# Shaping a minibinder against a fimbrial-type adhesion domain

The target is a fimbrial-type adhesion domain-containing protein from Comamonas kerstersii, possibly a single domain of it.

Target sequence: MLPSVAQSDLAGGVGNTAGETKFTIEVTGCTPSQTAESFKTVFSAVGPVTTNGNLDNTSANGATGVSLQLFDDAANQAMPLSNGPAEASPFTLEANSSSTSATYTVRYYSESTAPTVGPVSGAVMYAVRYE

Starting binder, 75 residues: DVTISLSPKDLGRFMLVYSDNGDFPFYVTEGPGDKVKVKIKYKDKDKNKEIEKEIEYRKEDGEYKIYDIKTKEKN

Predicted starting complex, target first:
Amino acid sequence: MLPSVAQSDLAGGVGNTAGETKFTIEVTGCTPSQTAESFKTVFSAVGPVTTNGNLDNTSANGATGVSLQLFDDAANQAMPLSNGPAEASPFTLEANSSSTSATYTVRYYSESTAPTVGPVSGAVMYAVRYE
Amino acid sequence: DVTISLSPKDLGRFMLVYSDNGDFPFYVTEGPGDKVKVKIKYKDKDKNKEIEKEIEYRKEDGEYKIYDIKTKEKN
Repeated sequence: MLPSVAQSDLAGGVGNTAGETKFTIEVTGCTPSQTAESFKTVFSAVGPVTTNGNLDNTSANGATGVSLQLFDDAANQAMPLSNGPAEASPFTLEANSSSTSATYTVRYYSESTAPTVGPVSGAVMYAVRYE
Repeated sequence: DVTISLSPKDLGRFMLVYSDNGDFPFYVTEGPGDKVKVKIKYKDKDKNKEIEKEIEYRKEDGEYKIYDIKTKEKN
């Protein structure tokens, strides 16, 4: 669920961001072991990707000049999708633990100096696997 | 903010749709077996109420479809 933001939060330049929304991928029910294990999330775009590597707005009659950027919170870096799937930083199941998690951010991103108002939607495919 | 919980048996490939209209569609596109279960937790933005959905998908004709949804609400 993305928050509503004002057009003024994004206007005035390419690369402004707003409406940060966190999502957490949690792996639970793991068998505890004496050895730590690592997981990695790989993100792929569903639909068009902007030249800045972001999810282009797929909402019919929606906002123009606005995209959704994926951000790897742990690495403090955007995850551009221009060249295929983006690999997020690994996250670790600690020894003797049964669960672990990683947190990422999706945010509005200005692709234009004058984005328009309207609904925004986008989709991302992700895979979680042992590293 | 949303939390998506998986067990190691359910690791696979998932599609998450982001929208500003309050819907929360979550799709399974590829998984390790006939069934995938995920747990999705989020707060209702109108109230400080936590919503938890446990969704079971089953593979039919090569595509995972929703089989069951269990929803809990907590203040």

The site is built mostly from beta strands. Strand 1 of the binder pairs, backbone to backbone, with target K22 to T28, while strand 2 pairs with target G122 to Y126. Binder side chains along these strands and the adjoining loops meet hydrophobic and aromatic target residues, including F23, F39, V106 and M125.

All structures and binding effects described here are computed predictions, and none has been measured. Each candidate is made from, and compared with, the working design, meaning the best so far. At first this is the starting binder.

## 1. D1Y and I4H

Problem: What do D1Y, at the binder's N-terminus, and I4H, in strand 1, do to binding?

Solution: They are predicted to be strongly damaging. Binder D1 lies against target K22 and hydrogen-bonds to its backbone, while binder I4 pairs with target T24 and E26. The candidate has no reliable bound arrangement, so its new contacts are unknown. Either ring might disturb the start of the pairing. Neither mutation is kept.

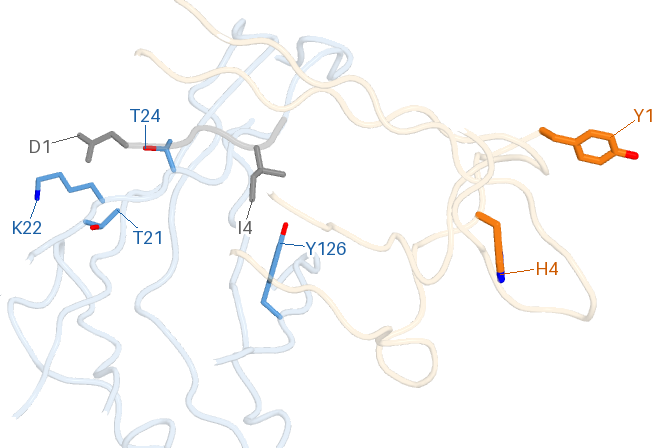
D1Y and I4H are overlaid on the working design's pose, with old side chains in gray, new ones in orange and target T21, K22, T24 and Y126 in blue. Here and below, any dashes link polar atoms that lie close in one sampled model; the discussion ignores those that don't recur across predictions.

## 2. L11I and L16A

Problem: How does the binder fare with L11I, in the loop after strand 1, and L16A, in strand 2?

Solution: This pair is predicted to be damaging and is dropped. Binder L11 rests among target F39, V128 and Y130, and binder L16 covers target F23 while pairing with V124. The candidate's placement is uncertain. Moving one side chain's branch and shortening the other plausibly loosens the hydrophobic fit.

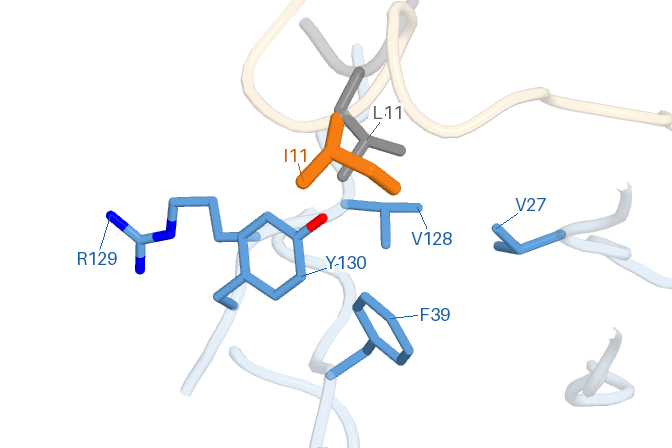
L11I is shown near target V27, F39, V128 and Y130.

## 3. T3S, R13V and Y18V

Problem: What follows from T3S in strand 1 together with R13V and Y18V in strand 2?

Solution: The combination is predicted to be severely damaging. Binder T3 contacts target T24, binder R13 meets target M125, and binder Y18 reaches target L2, F23 and V106. All the replacements are smaller, so lost packing is a reasonable guess, though no trustworthy complex emerges to check it. The working design stands.

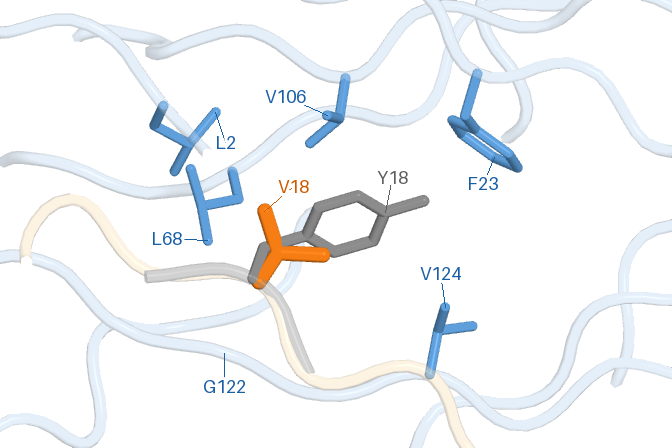
Y18V appears among target L2, F23, V106 and V124.

## 4. L11H, F14W and D20K

Problem: What is the effect of the loop mutations L11H and D20K, plus F14W in strand 2?

Solution: They are predicted to be strongly damaging and are set aside. In the working design, L11 occupies the hydrophobic patch around target F39, binder F14 pairs with and leans on target Y126, and binder D20 hydrogen-bonds to the backbone of target V120. The candidate cannot be placed with confidence. Added polarity, added bulk or reversed charge could each be responsible.

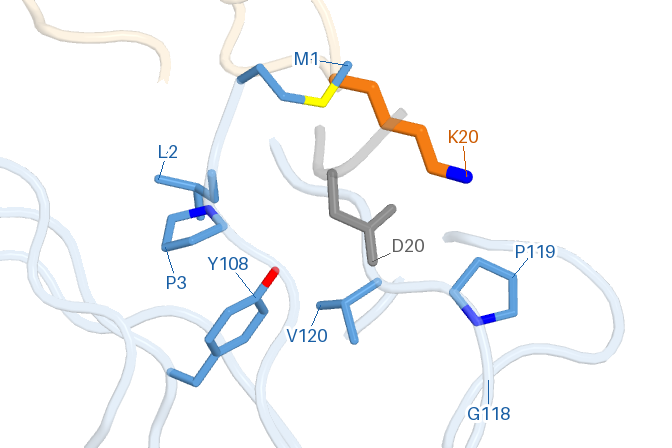
D20K is shown beside target L2, Y108, P119 and V120.

## 5. V2I and Y18L

Problem: How do V2I in strand 1 and Y18L in strand 2 compare with the working design?

Solution: They are predicted to be tolerated, with essentially no change. Binder I2 keeps the backbone bonds to target K22 and T24. Binder L18 still pairs with target G122 and touches V106, but loses the tyrosine's contacts with target L2 and F23. Binder R13 also comes near the like-charged target R129. A ring at position 18 appears dispensable, but the mutations are not carried forward.

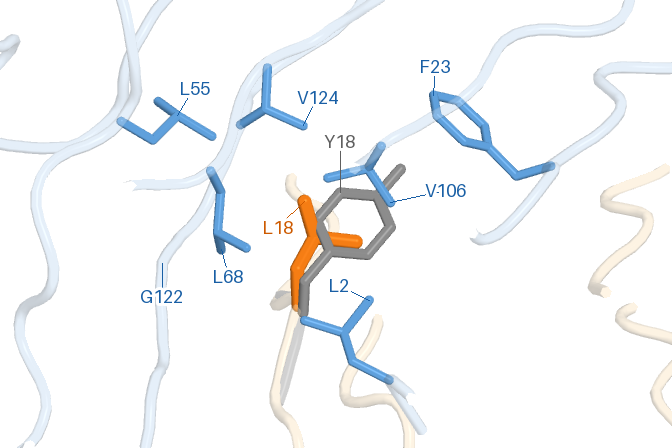
Y18L is shown with target L2, F23, V106 and G122.

## 6. T3V and Y42R

Problem: What happens with T3V in strand 1 and Y42R in strand 4?

Solution: The prediction is that they are tolerated, and the working design stays. Binder V3 retains the threonine's contact with target T24 and adds E26. Binder R42 has no lasting partner on the target, whereas the tyrosine lies against target M1. The gain and loss may cancel, or both may matter little.

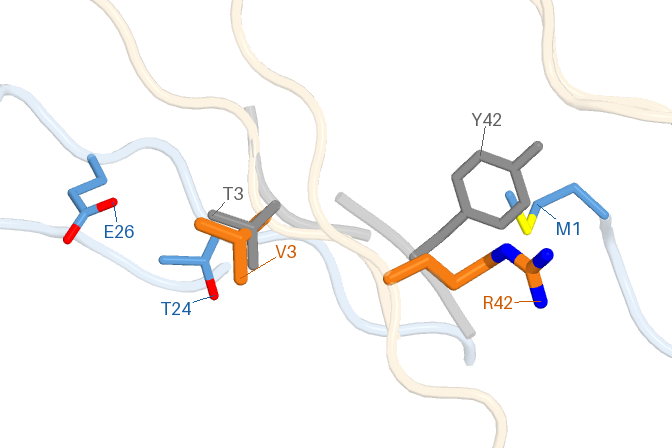
T3V and Y42R are shown with target M1, T24 and E26.

## 7. Y18L and D20N

Problem: What if Y18L is combined with D20N, in the loop after strand 2?

Solution: This candidate is predicted to be tolerated, about level with the working design. Binder L18 trades target L2 and F23 for L68, keeping V106. Binder N20 preserves the aspartate's bonds to target V120, adds packing against target L2 and V120, and hydrogen-bonds to target Y108. Binder S19 also meets target S121. The extra contacts bring no evident benefit, and neither mutation is kept.

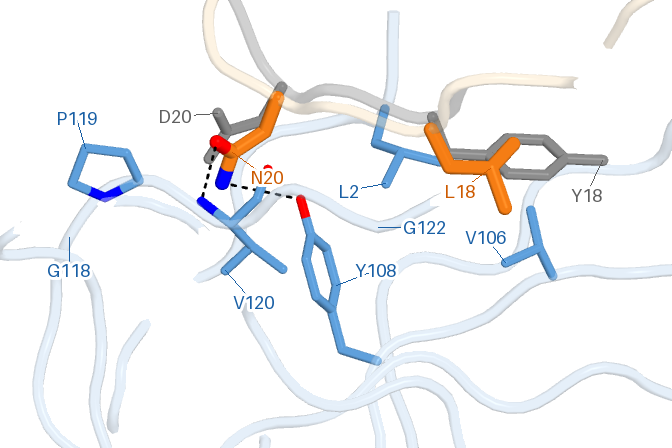
Y18L and D20N appear beside target L2, V106, Y108 and V120.

## 8. D1N, I4M and V17I

Problem: How does binding respond to D1N at the N-terminus, I4M in strand 1 and V17I in strand 2?

Solution: The set is predicted to be severely damaging and is discarded. Binder D1 and I4 ordinarily follow target K22 to E26, while binder V17 only grazes target G122 and A123. The candidate lacks a dependable pose. Positions 1 and 4 also change in candidate 1, which suggests that this end of the binder is sensitive, without singling out either residue.

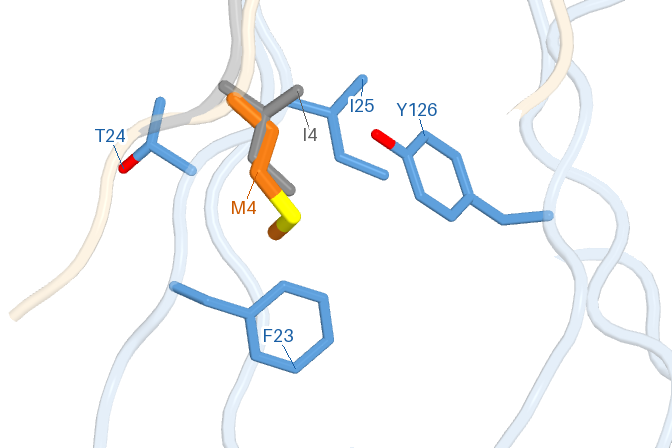
I4M is shown near target F23, T24, I25 and Y126.

## 9. V2L, L16I and D20N

Problem: What comes of the strand mutations V2L and L16I alongside D20N in the loop?

Solution: They are predicted to be tolerated, with no net gain. Backbone pairing survives at each position. The new leucine reaches target M1, binder I16 adds target Y126 to the existing F23 contact, and binder N20 again bonds to target Y108. These conservative swaps seem to preserve the fit, but the working design is unchanged.

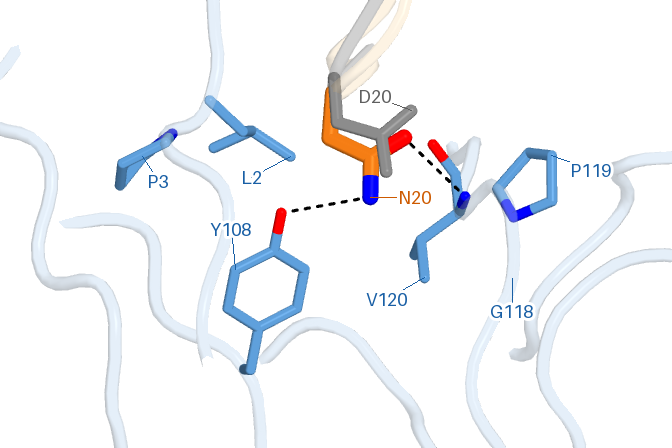
D20N is shown with target L2, Y108, P119 and V120.

## 10. S7A, M15L and F26N

Problem: What do S7A just after strand 1, M15L in strand 2 and F26N in strand 3 do together?

Solution: Their effect is predicted to be strongly damaging. Binder S7 only skims target V27 and T28, but binder M15 lies on target V46 and A123, and binder F26 meets target Y126. How the candidate would sit is unclear. Replacing a ring with a small amide may cost packing, though the other mutations could contribute. None is retained.

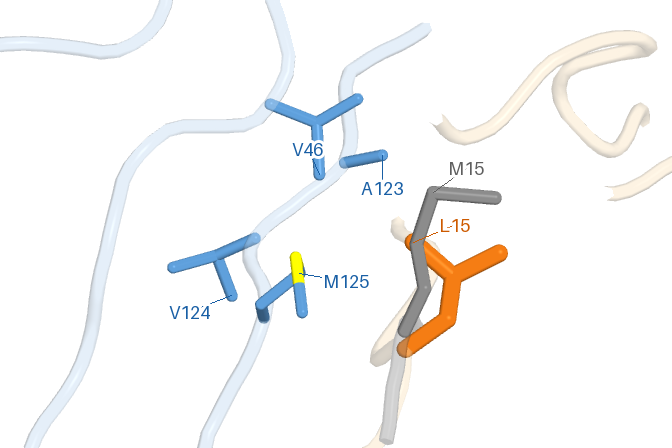
M15L is shown against target V46, A123, V124 and M125.

## 11. V2I and L6N

Problem: What is the result of V2I and L6N, both in strand 1?

Solution: The pair is predicted to be severely damaging and is dropped. Binder V2 pairs with target K22 and T24, and binder L6 with target E26 and T28, but the candidate yields no convincing complex. Since V2I is tolerated in candidate 5, suspicion falls on L6N. Asparagine is polar and generally less suited to a strand than leucine.

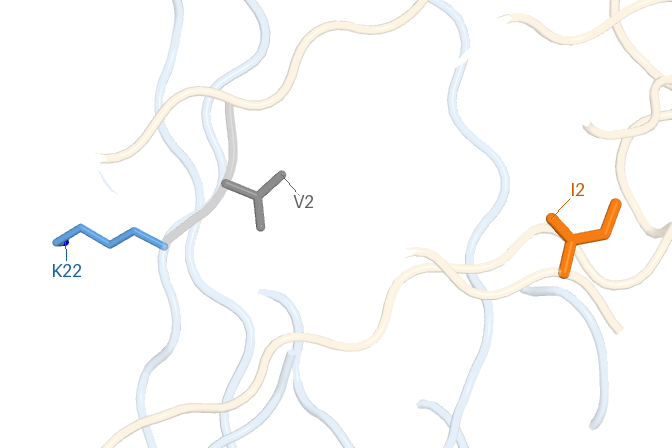
V2I is overlaid on the working design's pose beside target K22.

## 12. P8V, Y18I and D23E

Problem: How do the loop mutations P8V and D23E fare with Y18I in strand 2?

Solution: They are predicted to be tolerated, leaving binding much as it is. Binder V8 keeps the proline's contacts with target V27 and C30, and adds target Y130 and a backbone bond to T28. Unlike proline, valine has a backbone NH to donate. Binder I18 exchanges target F23 for L68, and position 23 stays free of the target. Binder L6 gains a bond to target T28, and binder L11 reaches target V27. The contacts leave the lack of benefit unexplained, and the working design stays.

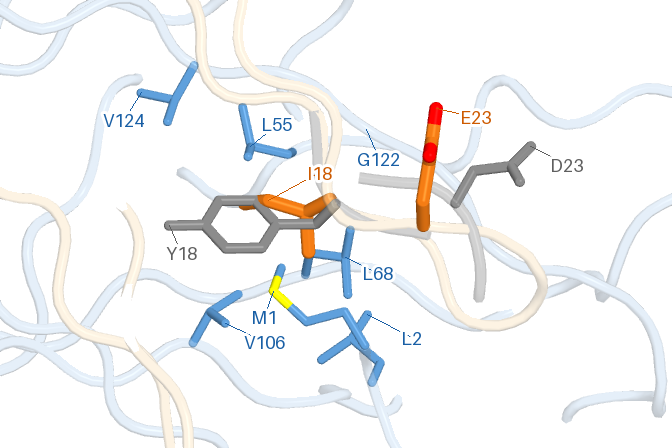
Y18I and D23E are shown with target M1, L2, L68 and V106.

## 13. S19L and Y42R

Problem: What happens with S19L at the end of strand 2 and Y42R in strand 4?

Solution: Together they are predicted to be strongly damaging, and neither is kept. Binder S19 pairs with the backbone of target L2, and binder Y42 touches target M1. No reliable placement remains after mutation. Y42R is tolerated in candidate 6, so S19L is the likelier cause, perhaps because leucine crowds the target's N-terminal segment.

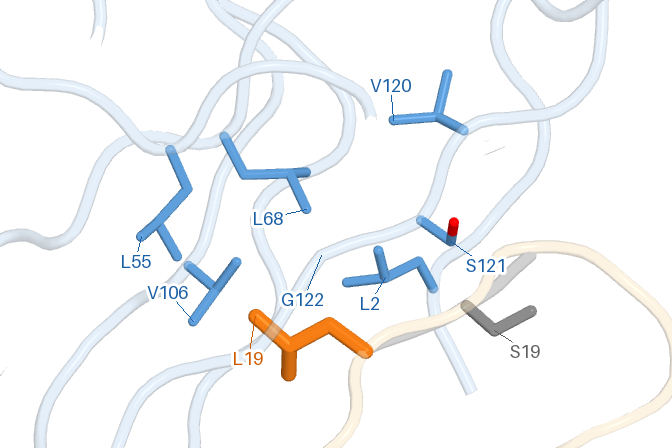
S19L appears among target L2, V120, S121 and G122.

## 14. S7G and L16I

Problem: What is the effect of S7G in the loop after strand 1, paired with L16I in strand 2?

Solution: It is predicted to be damaging. Binder S7 has little contact with the target, while binder L16 engages target F23 and V124. The candidate's own contacts are uncertain. Because L16I is tolerated in candidate 9, one possibility is that glycine makes the loop too flexible. The working design stands.

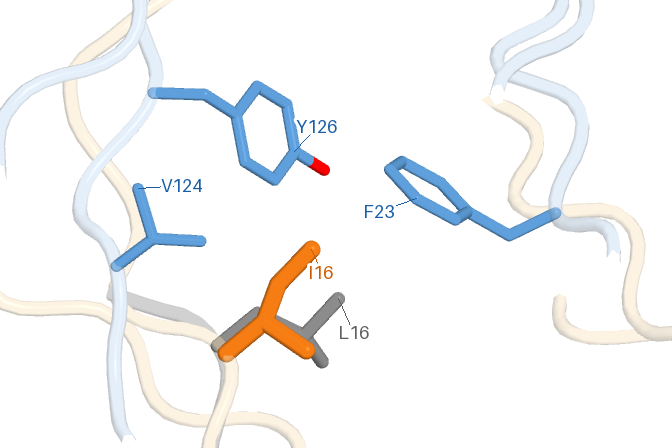
L16I is shown beside target F23, V124 and Y126.

## 15. M15I and F26H

Problem: How does the binder fare with M15I in strand 2 and F26H in strand 3?

Solution: The pair is predicted to be strongly advantageous. Binder I15 keeps the methionine's contact with target V46 and shifts from target A123 to M125. Binder H26 hydrogen-bonds to target Y126, where phenylalanine offers only packing. Binder V2, T3 and I4 also gain contacts with target F23, E26 and Y126, respectively.

Beta-branched isoleucine may steady the strand, and histidine may suit tyrosine by offering both a ring and a polar partner. Their contributions cannot be separated. Both mutations enter the working design.

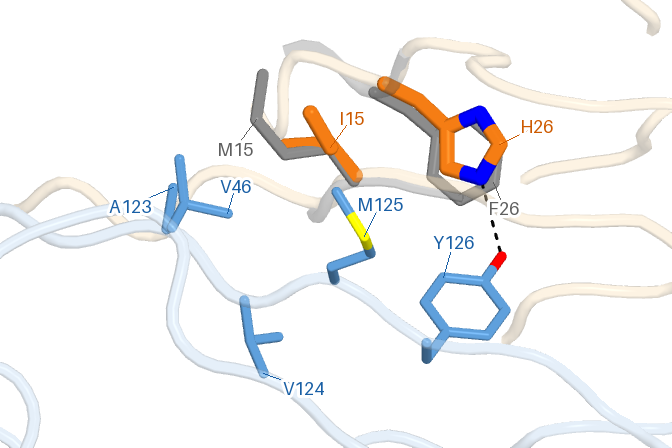
M15I and F26H are shown with target V46, A123, M125 and Y126.

## 16. L11E and L16W

Problem: What follows from L11E in the loop and L16W in strand 2?

Solution: They are predicted to be severely damaging and are discarded. In the current working design, L11 touches target V128 and Y130, and binder L16 pairs with target V124. The candidate has no credible bound position. A charge against a hydrophobic patch is probably costly, and tryptophan may be too large for its place.

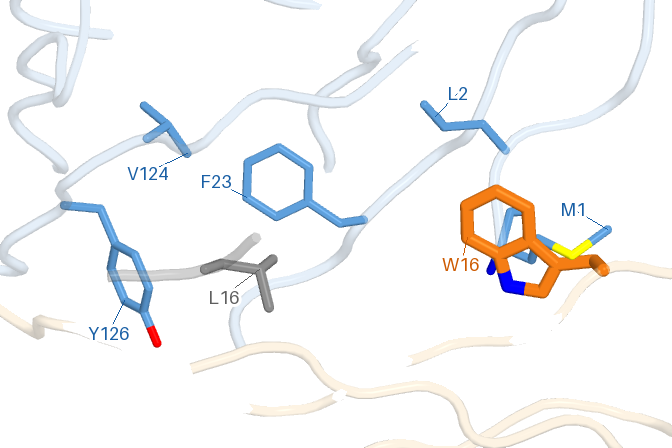
L16W is overlaid on the working design's pose near target F23, V124 and Y126.

## 17. L11F and Y18F

Problem: What follows from L11F in the loop and Y18F in strand 2?

Solution: This candidate is predicted to be advantageous. Binder F11 extends the leucine's contacts with target V128 and Y130 to V27 and F39. Binder F18 retains target L2, F23, V106 and V124, adds L55 and L70, and gains a backbone hydrogen bond with target S121. Binder L16 and F24 pick up target Y126 and L2, respectively, although the strand 1 contacts gained in candidate 15 disappear.

A larger side chain at 11 and a ring without a hydroxyl at 18 plausibly suit these nonpolar surroundings. Both mutations are carried forward.

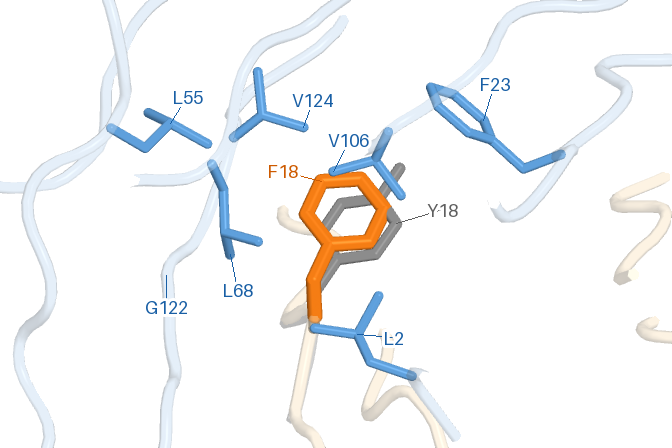
Y18F appears among target L2, F23, L55, V106 and V124.

## 18. F14Y and I15M

Problem: What do the neighboring strand 2 mutations F14Y and I15M do?

Solution: They are predicted to be strongly damaging. Binder Y14 pairs with and rests on target Y126 just as phenylalanine does. Binder M15 keeps target V46 and M125 and adds A123, while binder T29 also meets target M125. These contacts do not explain the loss. Undoing M15I may matter, but so may the new hydroxyl. The working design keeps F14 and I15.

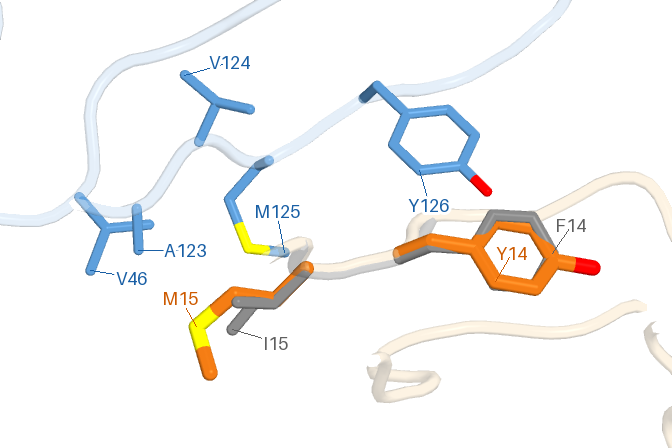
F14Y and I15M are shown with target V46, A123, M125 and Y126.

## 19. F14M, N21R and D23Q

Problem: How does binding respond to F14M in strand 2, with N21R and D23Q in the following loop?

Solution: The combination is predicted to be advantageous. Binder M14 preserves the phenylalanine's backbone pairing and packing with target Y126. Binder N21 and D23 only brush target M1, whereas the new arginine lies against target P119 and the glutamine hydrogen-bonds to the backbone of target M1. A better anchored loop could explain the gain, though F14M may share in it. All three mutations are kept.

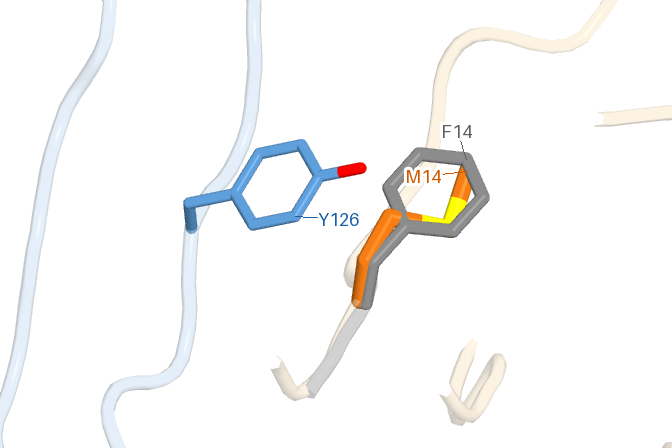
F14M is shown beside target Y126.

## What this target wants from a binder

Candidate 19 is the best design overall, predicted to bind far better than the start and with a confidently modelled interface. It carries L11F, F14M, M15I, Y18F, N21R, D23Q and F26H.

Final sequence: DVTISLSPKDFGRMILVFSDRGQFPHYVTEGPGDKVKVKIKYKDKDKNKEIEKEIEYRKEDGEYKIYDIKTKEKN

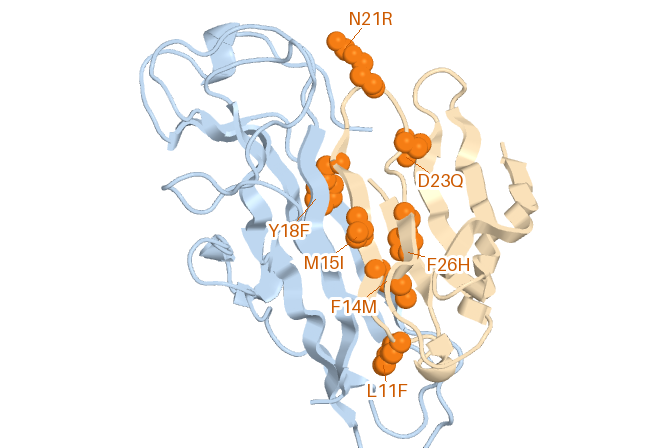
The whole final complex is shown with the target in pale blue, the binder in pale orange and the side chains that differ from the start as orange spheres.

The predictions favor a binder that pairs with both target strands. Binder V2, I4 and L6 follow target K22 to T28, while binder positions 14, 16, 18 and 20 follow target Y126 back to V120. Every candidate changes several residues, so the side-chain preferences around this framework are inferences.

Hydrophobic side chains are favored at binder positions 11 and 18, with phenylalanine at both giving the broadest packing: one near target F39 and Y130, the other near target F23 and V106. Leucine and isoleucine are acceptable at 18 and at 16. Binder I15, against target V46 and M125, is favored together with binder H26 as a polar partner for target Y126. Methionine serves at binder position 14 in the company of R21 and Q23, whose longer polar side chains accompany new contacts with target P119 and M1.

The predictions disfavor combinations that put polar or charged residues at binder positions 6 or 11, alanine or tryptophan at 16, leucine at 19, glycine at 7, or larger aromatics at 14, as well as those that replace D1 and I4 together. They favor intact strand pairing and well-matched side chains over the mere addition of contacts.